# Mutational analysis of a minibinder against a MafI family immunity protein

Target, a MafI family immunity protein from Bifidobacteriaceae: MDIMKLCYEMAEKLRPYGEPYMSEFSKDFVNSAIRAGEPSVAIDAYLVEAWLHKSAPKELLIEAYNLLEPYECGDIHDDIADDLGVPRKVHSPDE

Starting minibinder, 63 residues: MNVDLEGLTPEEAYEKVQKKMYRYVARGMLKIRLGRATEEMREEFIRQVQEYLEMMDELEAQI

Predicted complex (target, then binder):
Amino acid sequence: MDIMKLCYEMAEKLRPYGEPYMSEFSKDFVNSAIRAGEPSVAIDAYLVEAWLHKSAPKELLIEAYNLLEPYECGDIHDDIADDLGVPRKVHSPDE
Amino acid sequence: MNVDLEGLTPEEAYEKVQKKMYRYVARGMLKIRLGRATEEMREEFIRQVQEYLEMMDELEAQI
């Protein structure tokens, strides 16, 4: 199984739930990250927006959260995990 | 900015710096989105992103 393929697929699945709430600058940054081989950046951005706006099914957000590595998570992701009812990933505090 | 490039080809170094840059940018943009960034932090953020881009340009020229 190819984790990168799963990340690209999740980024596209989340796009309609997160992208409409983003500035044009943020949309462009996220799209450039996808083109540069960093789809987890898009998963992260879309997940946060979708969670803030309650736009996506809970099960989809759980899948997205599970694809993020611990080093990609910060304090907001802990709040997301708590809200979704899943264990927090262990990470360094936000800087 | 500290990125350990020892032992890497220019192409490997470019990819490593690019990954670090995207992660750094993602974290900074989140702070801005959540209203947690002061003007000083935004200025430092811009400066650091420029440094990443300059390093990437130098490495790309070696490929």

The site was largely helical, mixing hydrophobic and acidic side chains, and the binder approached it with its first helix. Binder Tyr22, Val25 and Met29 gathered around target Phe29, binder Leu30 and Leu34 lay against target Ile76, and binder Arg33 formed a salt bridge with target Glu49.

All structures described here were computed, as were the effects on binding, and none was checked by experiment. Each design was compared with its parent, the best design up to that point. Residues belong to the binder unless assigned to the target.

## p.Gln18Ile/p.Tyr22Phe/p.Ala26Val

The combination p.Gln18Ile/p.Tyr22Phe/p.Ala26Val was predicted to impair binding and was discarded. No reliable pose emerged. In the parent, Tyr22 had hydrogen-bonded to target Ser32, while Gln18 grazed target Ala36 and Ala26 grazed target Phe29 and Val41. Losing the tyrosine hydroxyl or crowding position 26 may have been responsible, but the mutations were not separated.

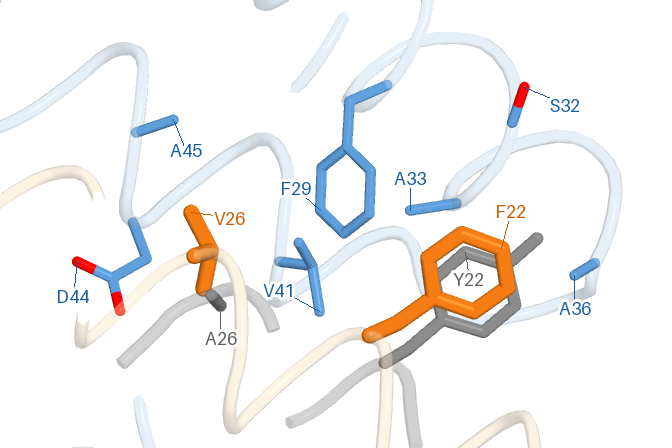
The p.Tyr22Phe/p.Ala26Val mutations, with old side chains in gray, new ones in orange and target residues, including Phe29, Ser32 and Val41, in blue. Throughout, dashed lines are the polar contacts of just the one model drawn; some don't hold up in repeat predictions, and the text doesn't count them.

## p.Val25Ile/p.Arg27Trp/p.Arg36Tyr

Predicted binding was far weaker with p.Val25Ile/p.Arg27Trp/p.Arg36Tyr, so the starting design remained the parent. Val25 had rested on target Phe29 and Arg27 had hydrogen-bonded to the backbone of target Tyr71, whereas Arg36 had no consistent partner. The mutant could not be placed with confidence, perhaps because a rigid indole fitted poorly where a flexible arginine had been.

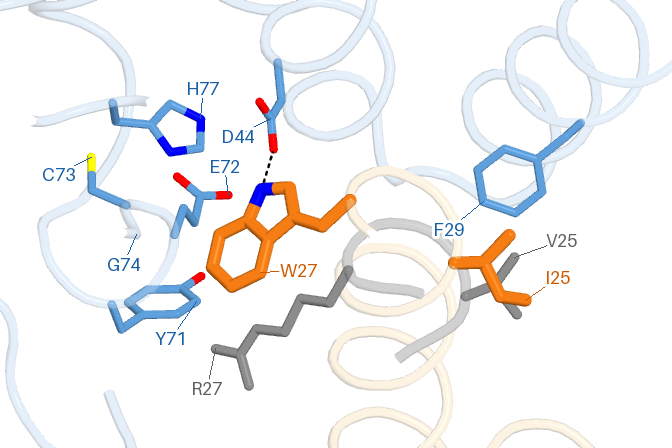
The p.Val25Ile/p.Arg27Trp mutations with target Phe29, Tyr71, Glu72 and His77.

## p.Lys19Arg/p.Tyr24Asn/p.Ala26Gly

The p.Lys19Arg/p.Tyr24Asn/p.Ala26Gly design ranked better and became the parent. Arg19 lay against target Glu38 as lysine had, position 24 stayed out of contact, and Gly26 only brushed target Phe29. Elsewhere, Arg23 exchanged packing on target Tyr71 for a salt bridge with target Glu38, and Leu30 reached target Asp44, although Tyr22 lost a hydrogen bond to target Ser32 and its contact with target Glu38. Removing the methyl group at position 26 may have let the helix settle differently.

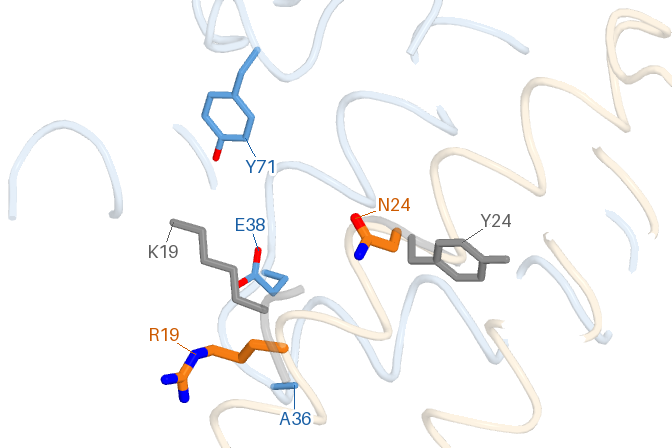
The p.Lys19Arg/p.Tyr24Asn mutations with target Ala36, Glu38 and Tyr71.

## p.Met1Ser/p.Asn24Tyr

Together, p.Met1Ser/p.Asn24Tyr were predicted to improve binding, and both were kept. Neither the terminal residue nor the restored tyrosine engaged the target. Arg27 gained a hydrogen bond to the backbone of target Glu72 and Leu30 lost contact with target Ala45, but these shifts did not clearly explain the gain.

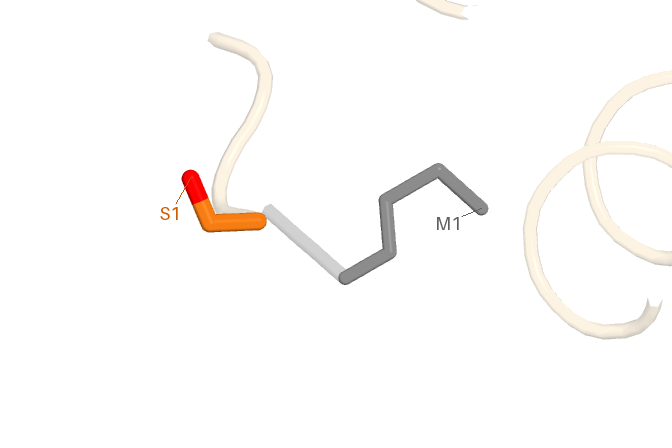
The p.Met1Ser mutation, with no target residue near enough to draw.

## p.Val25Gly/p.Arg42Lys

With p.Val25Gly/p.Arg42Lys, the design ranked far worse and was rejected. It had no dependable pose. Arg42, in the second helix, had made no lasting target contact, whereas Val25 had covered target Phe29. Glycine removes that hydrophobic surface and tends to destabilize helices, making it the likelier cause.

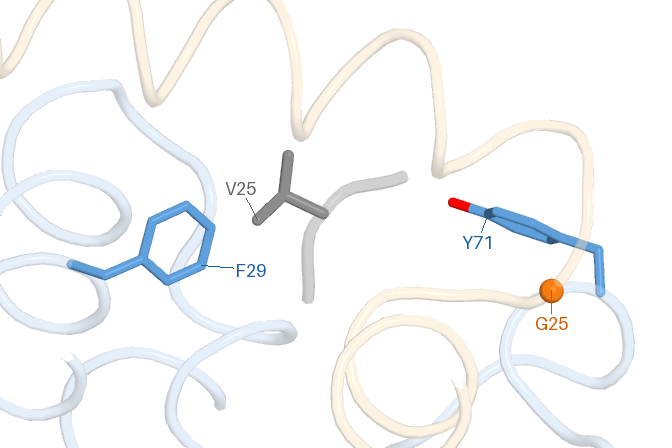
The p.Val25Gly mutation superimposed on the parent's pose, with target Phe29 and Tyr71.

## p.Tyr14Phe/p.Phe45Ala

The pair p.Tyr14Phe/p.Phe45Ala weakened predicted binding and was not retained. Neither position contacted the target steadily before or after mutation. Met29 lost its contact with target Phe25, while Arg33 gained packing against target Glu49. The effect was presumably indirect: removing a large aromatic group from the second helix could have loosened the support behind the binding helix.

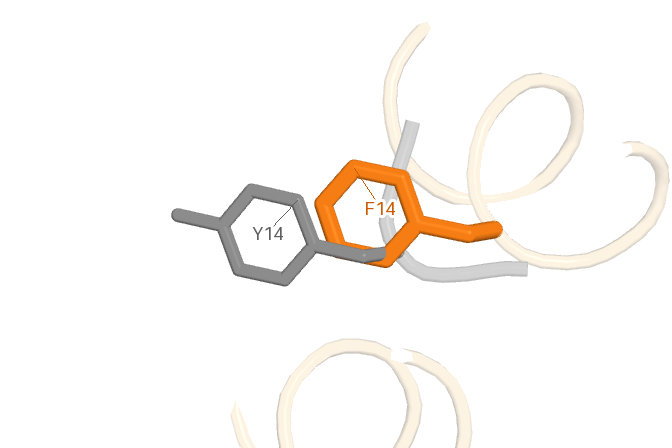
The p.Tyr14Phe mutation, with no target residue within drawing distance.

## p.Tyr14Phe/p.Glu15Leu/p.Gln18Arg

Predicted binding was stronger with p.Tyr14Phe/p.Glu15Leu/p.Gln18Arg, and all three were carried forward. Where Gln18 had only skimmed target Ala36, Arg18 packed against it and hydrogen-bonded to its backbone. Arg19 gained a hydrogen bond to target Tyr71, and Tyr22 recovered its lost interactions with target Ser32 and Glu38, although Arg23 ceased packing on the latter. Since positions 14 and 15 remained off the interface, the longer reach of arginine was the most direct, though unproven, explanation.

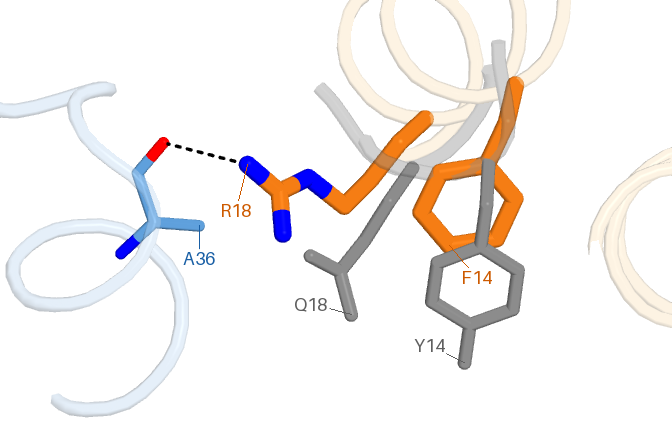
The p.Tyr14Phe/p.Gln18Arg mutations with target Ala36.

## p.Val25Gly/p.Gly28Gln

The p.Val25Gly/p.Gly28Gln design ranked worse, leaving the parent unchanged. Gly25 kept only marginal contact with target Phe29, and Gln28 found no partner. Arg19 lost its bond to target Tyr71 and Arg23 disengaged from target Glu72. New interactions of Arg33 with target Glu49 and Arg36 with target Asp94 apparently did not compensate. The recurrence of Gly25 in a poorer design strengthened the case for valine.

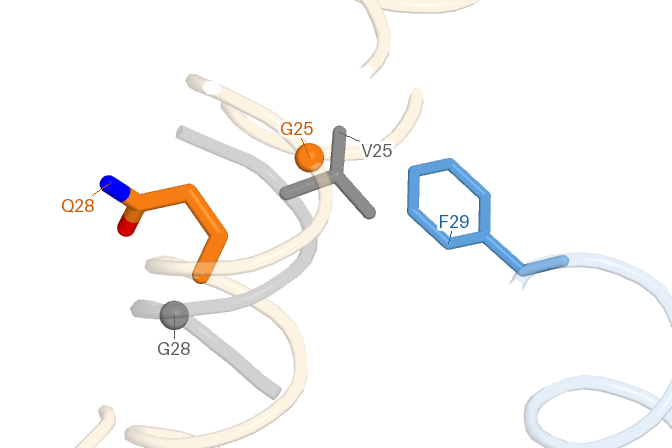
The p.Val25Gly/p.Gly28Gln mutations with target Phe29.

## p.Arg27Met/p.Arg42Lys

Introducing p.Arg27Met/p.Arg42Lys was predicted to improve binding and produced a new parent. Arg27 had hydrogen-bonded to the backbone of target Glu72 and paired with target Asp94; Met27 instead leaned on target His77. Lys42 stayed clear of the target, and Arg19 lost its bond to target Tyr71. A flexible nonpolar chain may have suited position 27 because it could adapt to the histidine ring without the cost of desolvating a charge.

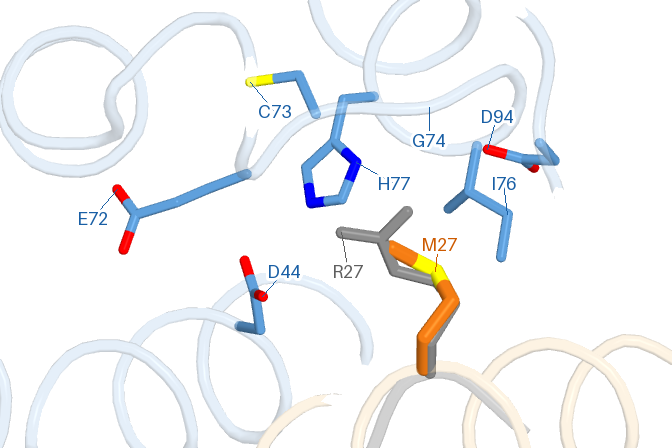
The p.Arg27Met mutation with target Glu72, His77 and Asp94.

## p.Arg19Tyr/p.Arg23Lys/p.Lys31His

The triple mutant p.Arg19Tyr/p.Arg23Lys/p.Lys31His ranked far worse and was set aside. In the parent, both arginines had formed salt bridges with target Glu38, and Arg23 had also engaged target Tyr71 and Glu72. The mutant adopted a different pose, with Tyr19 against target Asp44, Val48, Ile76 and His77, and Lys23 paired with target Asp44. His31 lacked the hydrogen bond that lysine had made to the backbone of target Glu95. The shift suggested that the original basic residues helped to position the helix.

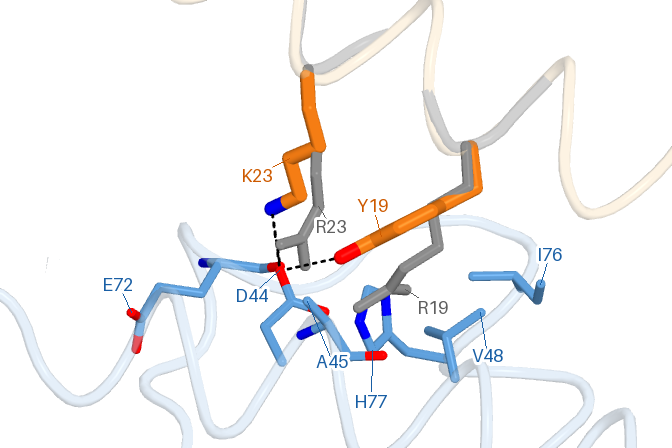
The p.Arg19Tyr/p.Arg23Lys mutations, with the parent overlaid on the mutant's pose, beside target Asp44, Val48, Glu72 and His77.

## p.Arg19Met/p.Arg36Val

Predicted binding became much weaker with p.Arg19Met/p.Arg36Val, and neither was kept. Arg19 had paired with target Glu38, while the loop residue Arg36 had lain along target Ile76 and paired with target Asp79. The mutant's placement was uncertain, but neither neutral replacement could form a salt bridge, which plausibly accounted for the decline.

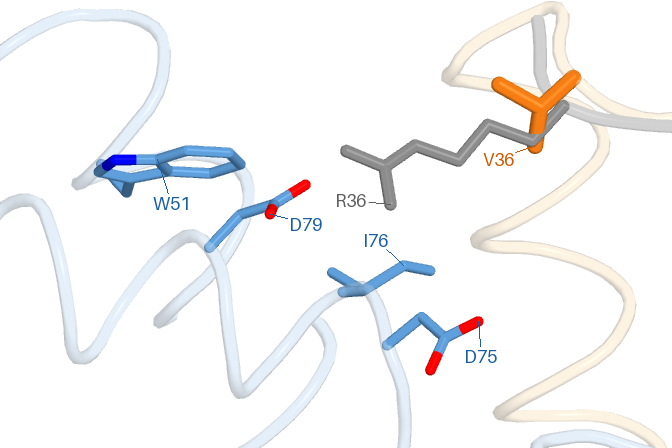
The p.Arg36Val mutation in the parent's pose, with target Trp51, Ile76 and Asp79.

## p.Arg33Val/p.Arg36Ala

The mutations p.Arg33Val/p.Arg36Ala were predicted to impair binding severely and were dropped. No convincing complex was obtained. Arg33 had formed a salt bridge with target Glu49 and a hydrogen bond with target His53. Short aliphatic residues probably lacked both the reach and the charge to replace it or Arg36.

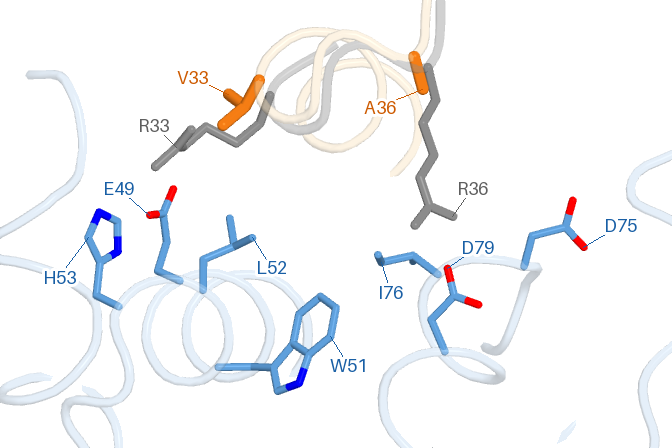
The p.Arg33Val/p.Arg36Ala mutations with target Glu49, His53, Ile76 and Asp79.

## p.Arg18Leu/p.Val25Lys

The design carrying p.Arg18Leu/p.Val25Lys ranked far worse than the parent, which was retained. The mutant's pose was unresolved. A leucine side chain could not reproduce the hydrogen bond from Arg18 to target Ala36, and lysine put a charge where valine had met target Phe29. Either change could have contributed.

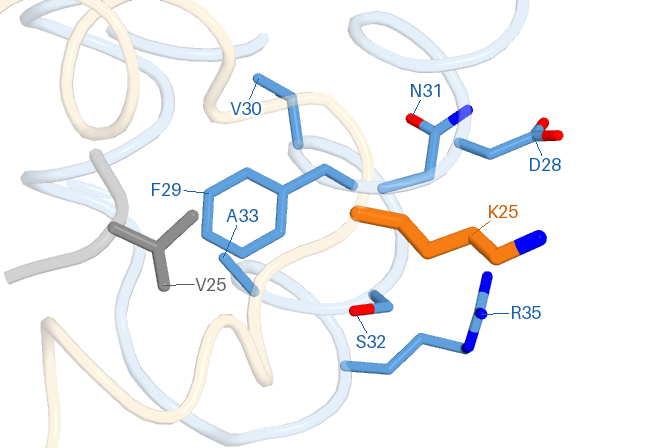
The p.Val25Lys mutation mapped onto the parent's pose, with target Asp28, Phe29 and Ser32.

## p.Arg18Asp/p.Arg19Tyr/p.Tyr22Val

Combining p.Arg18Asp/p.Arg19Tyr/p.Tyr22Val greatly weakened predicted binding, and the design was discarded. It yielded no trustworthy pose. Tyr22 had spanned target Phe29, Ser32, Ala33, Ala36 and Glu38, a surface probably too broad for valine. Removing the arginines and adding an aspartate may also have turned attraction to this acidic region into repulsion.

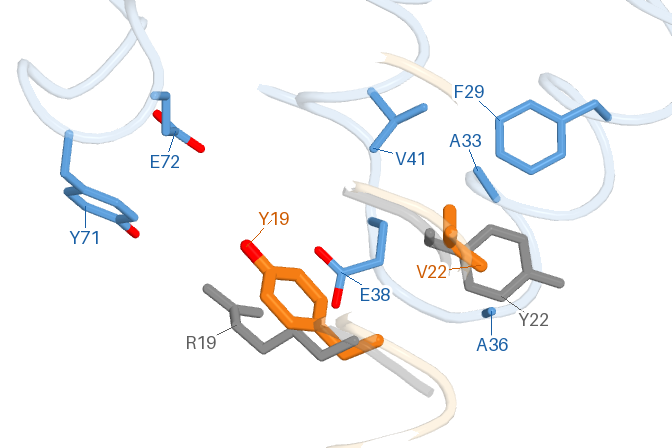
The p.Arg19Tyr/p.Tyr22Val mutations in the parent's pose, with target Phe29, Ala36 and Glu38.

## p.Arg19Trp/p.Arg23Val/p.Arg36Leu

A large loss of predicted binding followed p.Arg19Trp/p.Arg23Val/p.Arg36Leu, so the parent stood. The arginines had paired with target Glu38, Glu72 and Asp79, and the mutant could not be positioned reliably. Hydrophobic surface appeared to be a poor substitute for complementary charge.

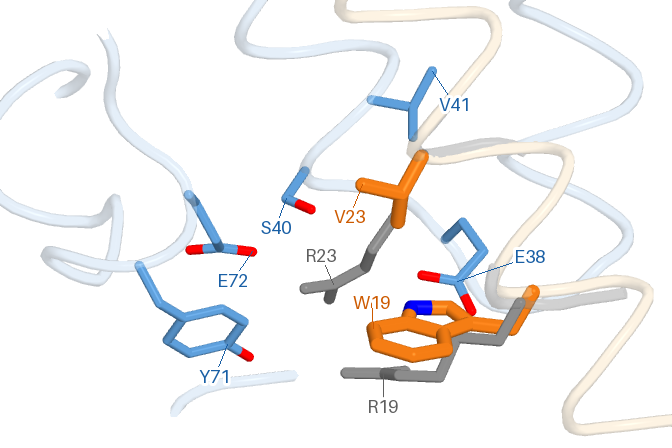
The p.Arg19Trp/p.Arg23Val mutations superimposed on the parent's pose, with target Glu38, Tyr71 and Glu72.

## p.Gly26Leu/p.Leu30Tyr

The p.Gly26Leu/p.Leu30Tyr design ranked far worse and was not adopted. Where glycine had scarcely met the target, Leu26 pressed against target Phe29, Val41, Asp44 and Ala45. Leu30 had contacted target Asp44 and Val48; Tyr30 kept the latter and hydrogen-bonded to target Glu49 and the backbone of target Ala45. Meanwhile, Arg23 switched its salt bridge from target Glu38 to target Asp44 and lost target Tyr71, and Met29 left target Ser26. The added bulk may have made its own contacts at the expense of neighboring ones.

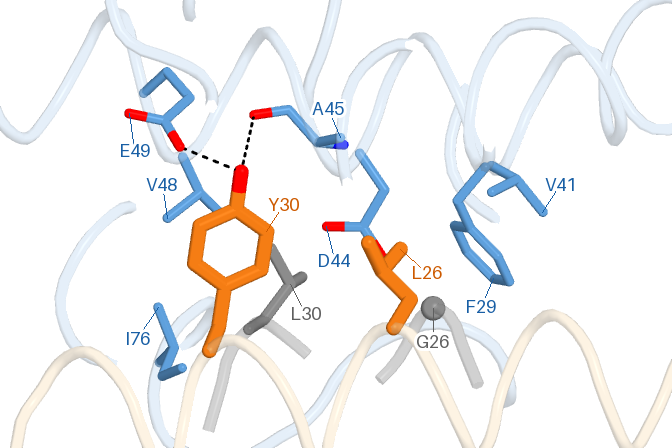
The p.Gly26Leu/p.Leu30Tyr mutations with target Phe29, Val41, Asp44, Ala45, Val48 and Glu49.

## The resulting design and the preferences of the site

The best design, obtained on adding p.Arg27Met/p.Arg42Lys, had the sequence: SNVDLEGLTPEEAFLKVRRKMYRYVGMGMLKIRLGRATEEMKEEFIRQVQEYLEMMDELEAQI

It ranked far better than the start, and its interface was predicted with confidence. Its net mutations were p.Met1Ser/p.Tyr14Phe/p.Glu15Leu/p.Gln18Arg/p.Lys19Arg/p.Ala26Gly/p.Arg27Met/p.Arg42Lys.

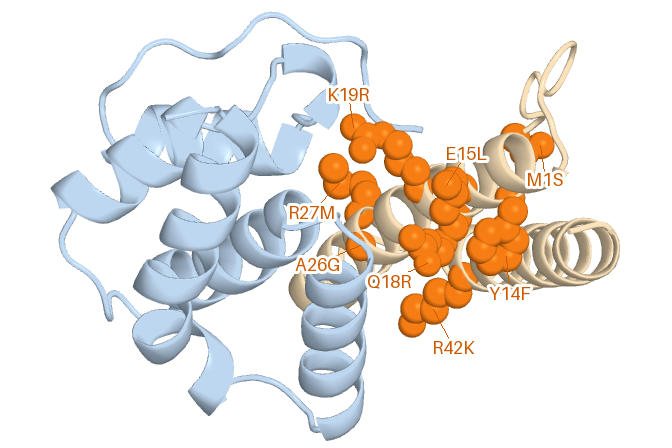
The whole final complex, with the target in pale blue, the binder in pale orange and side chains that differ from the start as orange spheres.

Because mutations always came in groups, preferences at single positions remained inferences. The predictions favored a largely hydrophobic helical face: Tyr22, Val25 and Met29 around target Phe29, Met27 against target His77, Leu30 on target Val48, and Leu34 among target Val48, Trp51, Leu52 and Ile76. Around that face they favored long basic side chains, with Arg19 and Arg23 at target Glu38, Arg23 also at target Glu72, Arg33 at target Glu49 and Arg36 at target Asp79, while Arg18 and Lys31 hydrogen-bonded to the target backbone.

The predictions disfavored designs that traded these arginines for hydrophobic residues, replaced Tyr22 or Val25, or truncated Phe45 in the second helix. They also favored keeping position 26 small, even when a larger side chain touched more of the target.